A phenylalanine near the end of a helix, with an isoleucine beside it and a glutamate in the loop just beyond, is the landmark of the site considered here. It belongs to RNA polymerase subunit sigma-24 from the Parcubacteria group, and the site mixes such nonpolar side chains with acidic and basic ones.

The target sequence, which may be one domain of the protein, is: MRRHIRDKTLVLRAKSGDKEAFGQLYDLYISKIYRFIYFKVSSQEEAEDLTSETFLKAWQYINSGSSKKITNFSALLYKIARNSVIDFYRRRSQGEILGEEALFLNEESYEEDLNEKIQVRSEMEGVERNLKKLKDEYREVIILRFIEEFRIGEIAKILDKPQGAVRVLIHRALKSLREEMEETK

The starting design, a helical minibinder of 70 residues, is: MISEEDRKELEEQKEKLKKAMKEKDIKEIRKEIERLKELAEKTNYPGDIAYGAIILNANILLEFRKEKKR

Co-folded model of the target and the binder:
């Protein structure tokens, strides 16, 4: 699949005002952006709202006069999504404690699914639960590297970091994840 | 909306991934990861969270196996 060429063509058409081309970009990326945000926020409603915001901002960016060199549209989307999540938490910084309440809500659903397939499901849910316990920077780089499978150079662009720093960050994030998984059995 | 053919292919690939994980076959796990990624792109929005979790788990298992070798 030649995603790179396809995206460039669709971006050029969208830049000319072709809303159908942007709709195709939306359809291609909506689920990936949603799951990226989903692992970073506490509720489905928040993830839906921030996903919509991400695509609105991407449309505005494409139609601005400021940038004509969109060489990697997917990386641009993830950078916008990341910034939208940061802005979301900045707006909420005045009193909400996230993480602990969400953890309590998920435990009951986890325990009701005991059967022959529980081992595989438990491994999947175990990683997800421990991912939520990680420092935000570690969780983010794990998602980018191991769910979205970006290359180091792409992650560096998304995070505004040197590639060497990204490699170190991934190493530290994996170590932190392993330690969390060993503690939860 | 997921077609019946796509649903069957998804189930088949999940079974292959589970088998590759049980056998700890790094090459087969990577192949099934790519297959599941293609299916996630082909199918629509519903189910992508589950696919992301599957991909994450397979990648982390693969990564932790590599570190133990070193």
């Amino acid at each position: 699949m030649r995603r790179h060429i396809r995206d460039k063509t669709l971006v050029l058409r969208a830049k000319s005002g072709d809303k159908e081309a942007f709709g195709q970009l939306y359809d291609l990326y909506i689920s990936k952006i949603y799951r990226f945000i989903y692992f970073k926020v506490s509720s489905q409603e928040e993830a839906e709202d921030l996903t919509s915001e991400t695509f609105l901002k991407a449309w505005q960016y494409i139609n601005s006069g400021s940038s004509k060199k969109i060489t990697n549209f997917s990386a641009l989307l993830y950078k916008i999504a990341r910034n939208s999540v940061i802005d979301f938490y900045r707006r909420r910084s005045q009193g909400e404690i996230l993480g602990e309440e969400a953890l309590f809500l998920n435990e009951e659903s986890y325990e009701e699914d005991l059967n022959e397939k529980i081992q595989v499901r438990s491994e999947m849910e175990g990683v997800e639960r421990n991912l939520k316990k990680l420092k935000d920077e570690y969780r983010e780089v794990i998602i980018l590297r191991f769910i979205e499978e970006f290359r180091i150079g792409e992650i560096a662009k998304i995070l505004d970091k040197p590639q060497g720093a990204v490699r170190v960050l991934i190493h530290r994030a994996l170590k932190s994840l392993r330690e969390e998984m060993e503690e939860t059995k | 909306m997921i077609s019946e053919e796509d649903r069957k292919e998804l189930e088949e690939q999940k079974e292959k991934l589970k088998k590759a994980m049980k056998e700890k076959d790094i090459k087969e796990i990577r192949k099934e990861i790519e297959r599941l990624k293609e299916l996630a792109e082909k199918t629509n929005y519903p189910g992508d969270i589950a696919y992301g979790a599957i991909i994450l788990n397979a990648n982390i298992l693969l990564e932790f196996r590599k570190e133990k070798k070193r």

All structures here are computed, and the effect of each substitution is inferred from a model's assessment of the interface, with nothing measured. Each trial alters the binder and is compared with the reference, the best design so far. The first reference is the starting design, which the model cannot place on the target with confidence.

Trial 1 changes A to V at position 53 and I to S at position 60, both in the binder's third helix, and predicted affinity falls. Neither version has a reliable pose, so contacts offer no explanation. Serine gives up nonpolar surface and valine is a poorer helix former than alanine, so either could be responsible.

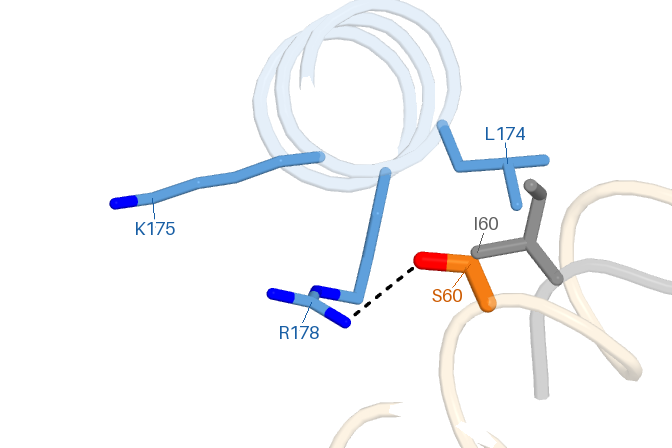
I to S at position 60 near target L174, K175 and R178, with the old binder laid onto the new pose; in the close-ups, old side chains are gray, new ones orange and target residues blue. In every panel, a dashed line is a polar contact in that particular model; a bond that most other predictions lack is treated as absent in the text.

Trial 2 makes three substitutions in the same helix: A to S at position 53, N to R at position 59 and E to Y at position 67. Predicted affinity is essentially unchanged. Contacts can now be described, however. Binder R59 lies against the target's F146 and E149, forming a salt bridge with the latter. Binder Y67 rests on target L174, while S53 only grazes target F39, M124 and E128. Plausible contacts need not add up to a gain, and the reference stands.

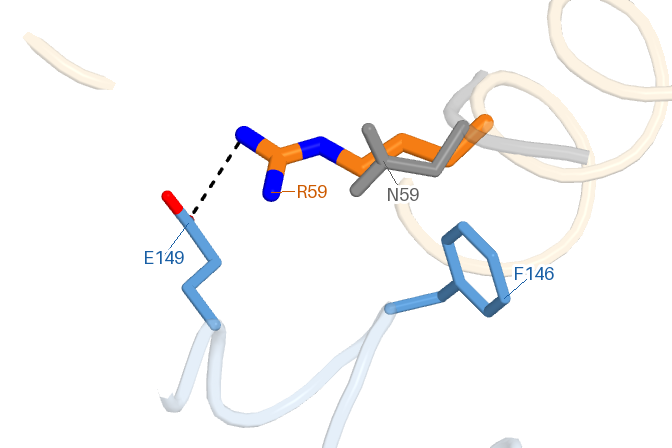
N to R at position 59, with target F146 and E149.

In trial 3, E to D at position 41, in the second helix, makes little difference to predicted affinity. The side chain keeps its negative charge and shortens by one carbon, and the binder's placement remains uncertain.

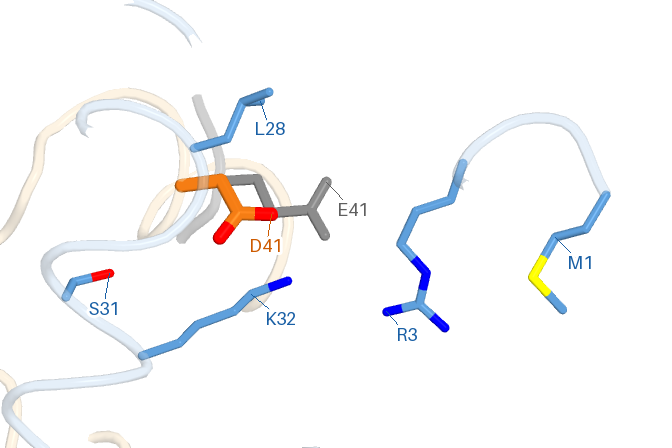
E to D at position 41, with target M1, R3, L28, S31 and K32.

Trial 4 combines G to E at position 52 with N to K at position 59, and the variant is predicted to bind more weakly. Two long, charged side chains enter the third helix. Without a dependable pose, we cannot say what either meets or which does the harm.

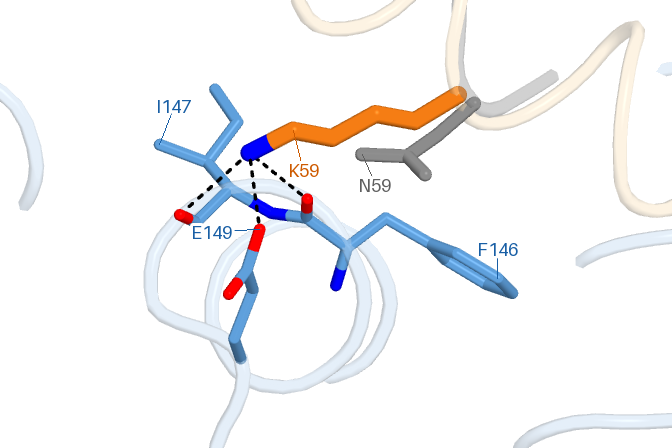
N to K at position 59, with target F146, I147 and E149.

Trial 5, L to I at position 56, is expected to reduce affinity. There are again no trustworthy contacts to compare, but this substitution comes alone. Isoleucine has leucine's size and branches closer to the backbone, which suggests that shape or helix preference matters here in addition to hydrophobicity.

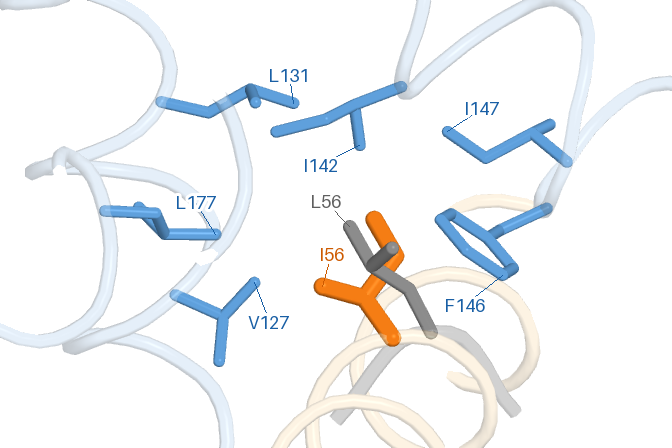
L to I at position 56, with the old binder laid onto the new pose, near target V127, L131, I142, F146, I147 and L177.

Trial 6 changes Y to F at position 45, I to Y at position 55 and E to Y at position 63. Predicted affinity falls. The third helix loses a charge and gains aromatic rings, yet the model still finds no convincing placement, leaving the cause open.

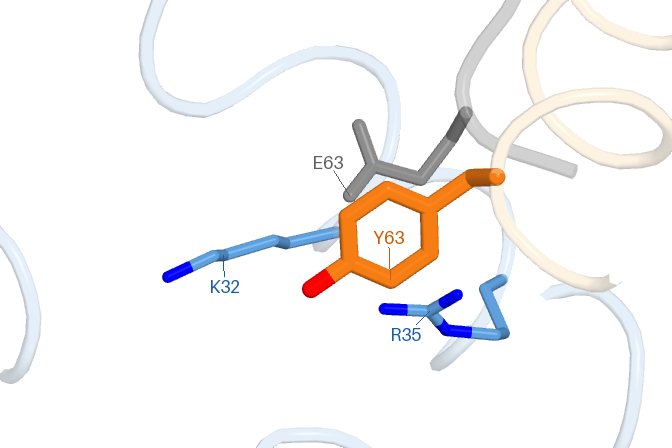
E to Y at position 63, with the old binder laid onto the new pose, near target K32 and R35.

With Y to I at position 45, A to E at position 53 and L to E at position 56, trial 7 is predicted to bind more weakly. The pose stays unresolved. Glutamates replace two nonpolar residues about a helical turn apart, which may spoil a face suited to burial, although the lost tyrosine could also contribute.

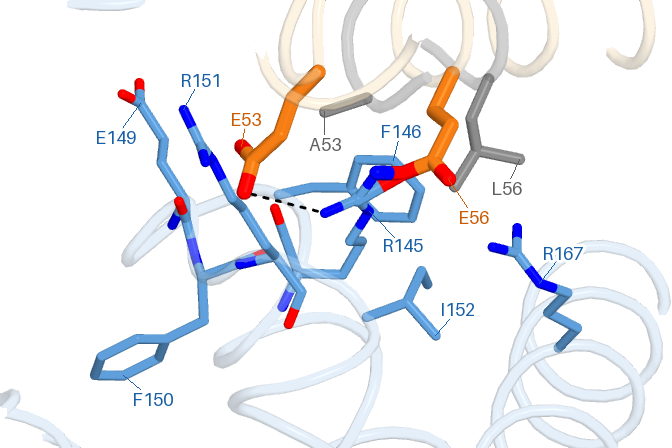
L to E at position 56 and A to E at position 53, with the old binder laid onto the new pose, near target R145, F146, E149, F150, R151, I152 and R167.

Trial 8 changes E to D at position 34, E to Q at position 63 and E to S at position 67, and predicted affinity holds about level. In this model, binder Q63 sits against target F146 and L174, S67 brushes target R178, and D34, in the second helix, makes no consistent contact. A long polar side chain can offer its carbon atoms to nonpolar neighbors, but the combination brings no clear benefit.

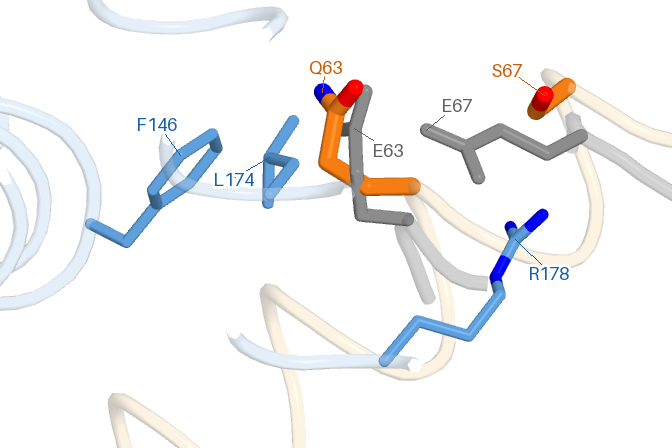
E to Q at position 63 and E to S at position 67, with target F146, L174 and R178.

Trial 9 brings together E to F at position 41, D to K at position 48 and E to L at position 63, a set expected to reduce affinity. Three acidic groups disappear and a basic one arrives, which might be unwelcome near the site's lysine and arginines. With no settled pose, that remains a guess.

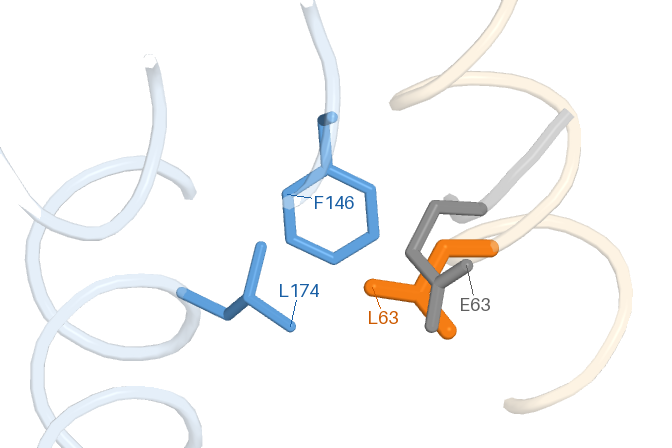
E to L at position 63, with target F146 and L174.

In trial 10, G to A at position 52 is expected to enhance affinity. The binder now has a credible pose, with the new methyl group against target F39. Alanine also favors a helix far more than glycine does, so it may both steady the third helix and fill a small nonpolar space. The glutamate of trial 4 would suit such a space poorly. This variant becomes the reference.

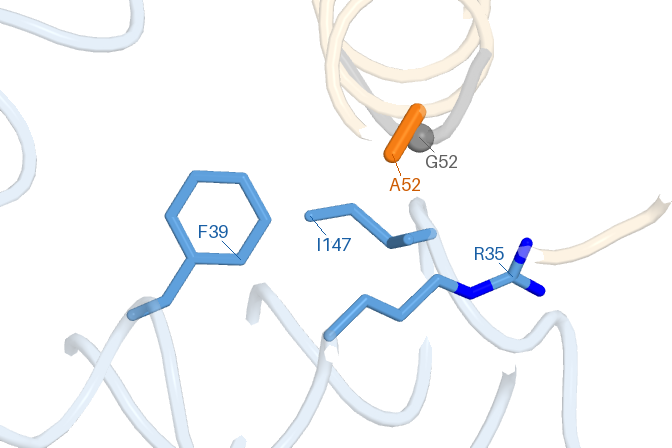
G to A at position 52, with target R35, F39 and I147.

Trial 11 changes K to T at position 18, A to V at position 50 and N to Y at position 59, and predicted affinity falls sharply. In the reference, binder K18, in the first helix, and A50 only skim target E123. Binder N59 does more: it leans on target F146 and hydrogen bonds to that residue's backbone and to E149. The variant no longer docks reliably. Losing the amide is a likely cause, since tyrosine cannot reproduce its geometry, but the other substitutions are not cleared.

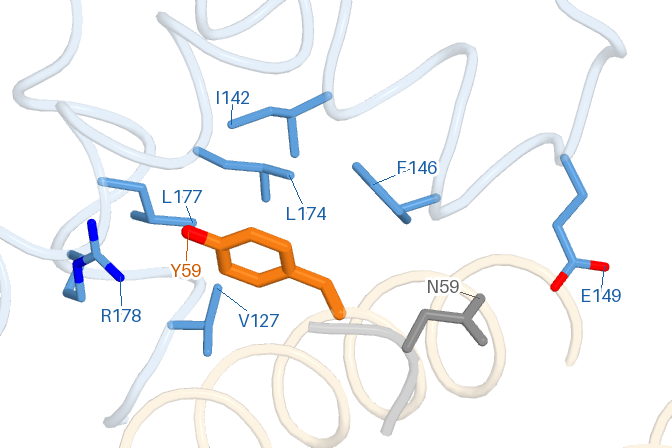
N to Y at position 59, with the variant laid onto the earlier design's pose, near target V127, I142, F146, E149, L174, L177 and R178.

Trial 12 pairs P to S at position 46 with D to N at position 48, and the design is predicted to bind much more tightly. Near the start of the third helix, P46 lay against target K32 and made a backbone hydrogen bond to target R35. S46 keeps that bond and gives up the K32 contact. D48 had no lasting contact, whereas N48 lightly touches R35. Elsewhere, binder A52 gains packing against R35, and binder N57 loses a hydrogen bond to the backbone of target V127. These modest changes do not readily explain so large a gain, though the helix may seat better around R35. Both substitutions enter the reference, with the credit undivided.

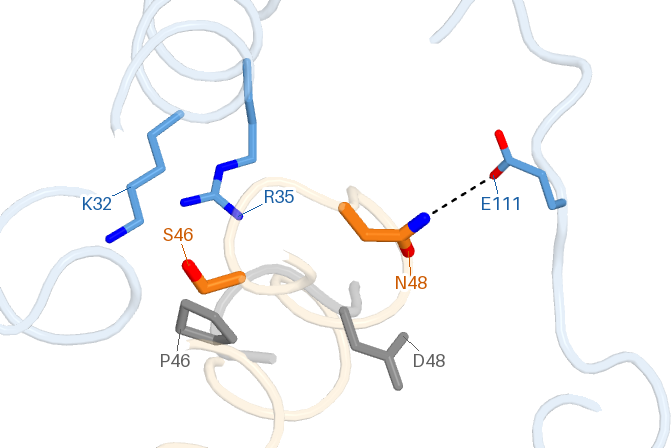
P to S at position 46 and D to N at position 48, with target K32, R35 and E111.

Trial 13 introduces K to H at position 14 and L to H at position 56. Predicted affinity drops steeply. Binder K14 had formed a salt bridge with target E116, and L56 had nestled against target V127 and I147. The variant has no secure pose. Histidine is mostly uncharged at neutral pH yet still polar, so it is probably a poor replacement in both roles.

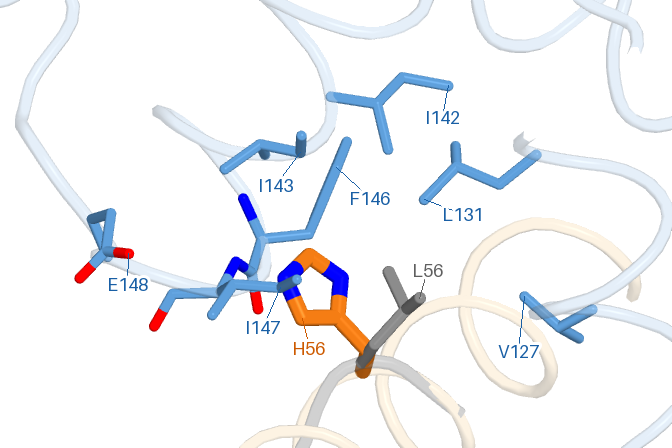
L to H at position 56, with the variant laid onto the earlier design's pose, near target V127, L131, I142, I143, F146, I147 and E148.

In trial 14, N to H at position 59 and I to W at position 60 are expected to reduce affinity greatly. The reference holds target F146 with both residues, N59 through packing and a backbone hydrogen bond, and I60 through packing that extends to target L177. N59 also bonds to target E149. With the two rings in place, the model loses confidence in the pose, perhaps because of crowding, lost hydrogen bonds or both.

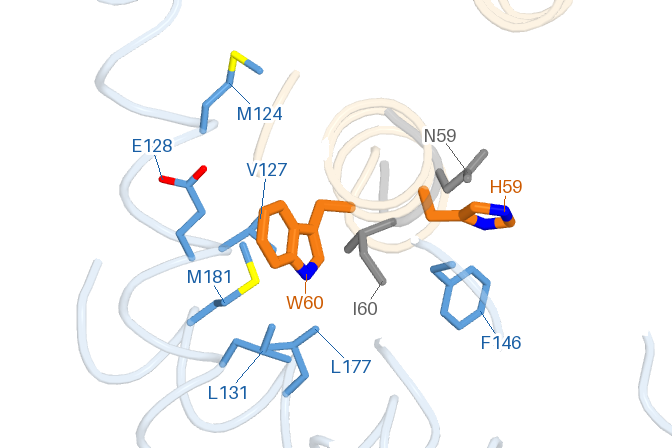
I to W at position 60 and N to H at position 59, with the variant laid onto the earlier design's pose, near target M124, V127, E128, L131, F146, L177 and M181.

Trial 15 changes S to M at position 46, and predicted affinity falls. The backbone hydrogen bond to target R35 survives, as it did on leaving proline, but binder A52 loses its packing against R35. That bond therefore cannot distinguish the three residues. A small polar side chain may simply suit the start of this helix better than a long nonpolar one.

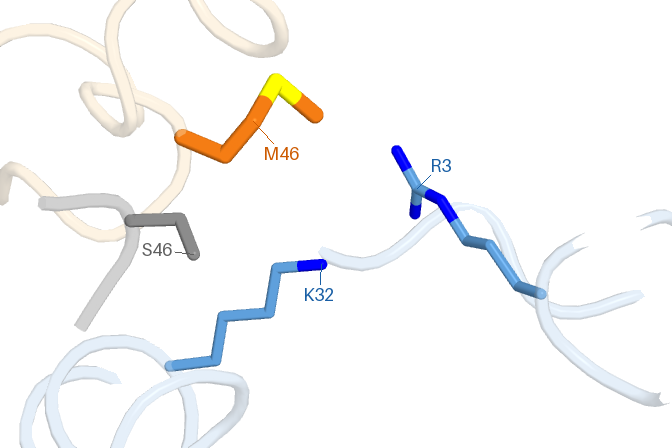
S to M at position 46, with target R3 and K32.

Trial 16 changes K to E at position 18, A to L at position 53 and I to Y at position 54, and predicted affinity rises. A53 only just reached target M124, whereas L53 packs against target F39 and E128. E18 gives up the lysine's contact with target Q119, and position 54 has no persistent target contact before or after. The pose also shifts. Binder E41 gains a salt bridge with target K32, Y45 meets target Y34, and E34 comes close to the like charge of target E149, while S46 and A52 lose their contacts with target R35. Leucine's longer nonpolar reach is an appealing explanation, consistent with the lack of gain in variants carrying valine, serine or glutamate there, but no trial isolates it. All three substitutions are kept.

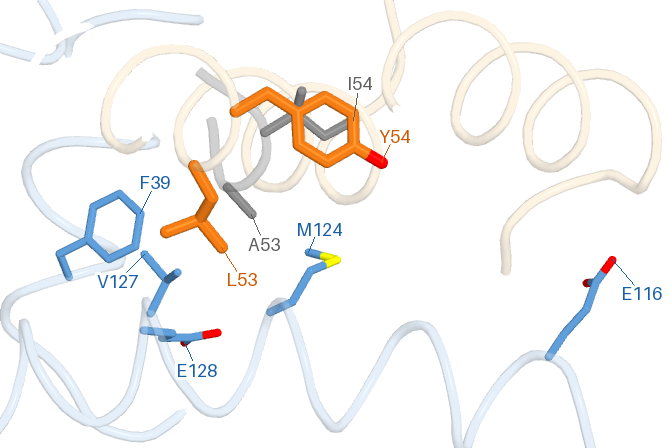
A to L at position 53 and I to Y at position 54, with target F39, E116, M124, V127 and E128.

The best design overall is that of trial 16, which also carries the substitutions of trials 10 and 12. It has a confidently modelled interface and is predicted to bind far more tightly than the starting design.

Its sequence is: MISEEDRKELEEQKEKLEKAMKEKDIKEIRKEIERLKELAEKTNYSGNIAYALYILNANILLEFRKEKKR

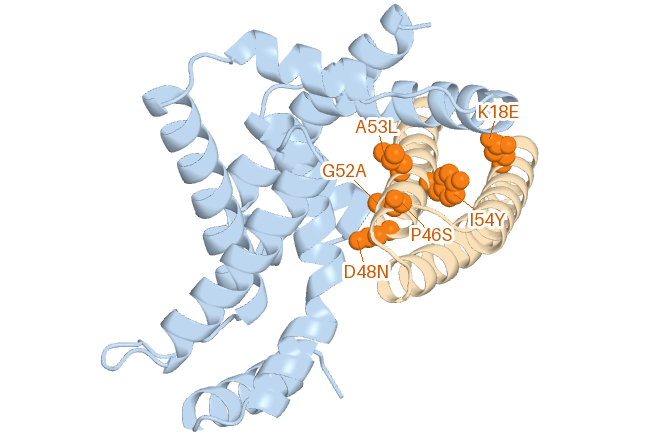
The final complex, with the target in pale blue, the binder in pale orange and the side chains that differ from the start as orange spheres.

For this target, the predictions favor one helix with a largely nonpolar face, here the binder's third. Binder I49 meets target Y34, R35, Y38 and F39, and a small A52 now sits against target I147. L53 covers target F39 and E128, L56 meets target V127, L131 and I147, and I60 meets target F146 and L177. Binder Y45, E63 and F64 extend the packing at either end. The positions tested alone support alanine over glycine at 52, leucine over isoleucine at 56 and serine over methionine at 46.

Beside this face, the models favor compact amides: binder N48 hydrogen bonds to target R35 and the backbone of S31, and N59 to target E149 and the backbone of F146. Complementary charges line the rim, pairing binder R7, K37, E41 and E67 with target E116, E149, K32 and R178, respectively, though the value of each pair is not established. The predictions caution against rings at 59, tryptophan or serine at 60, histidine at 56, and acidic residues at 52, 53 or 56, bearing in mind that each of these was tried only alongside other substitutions.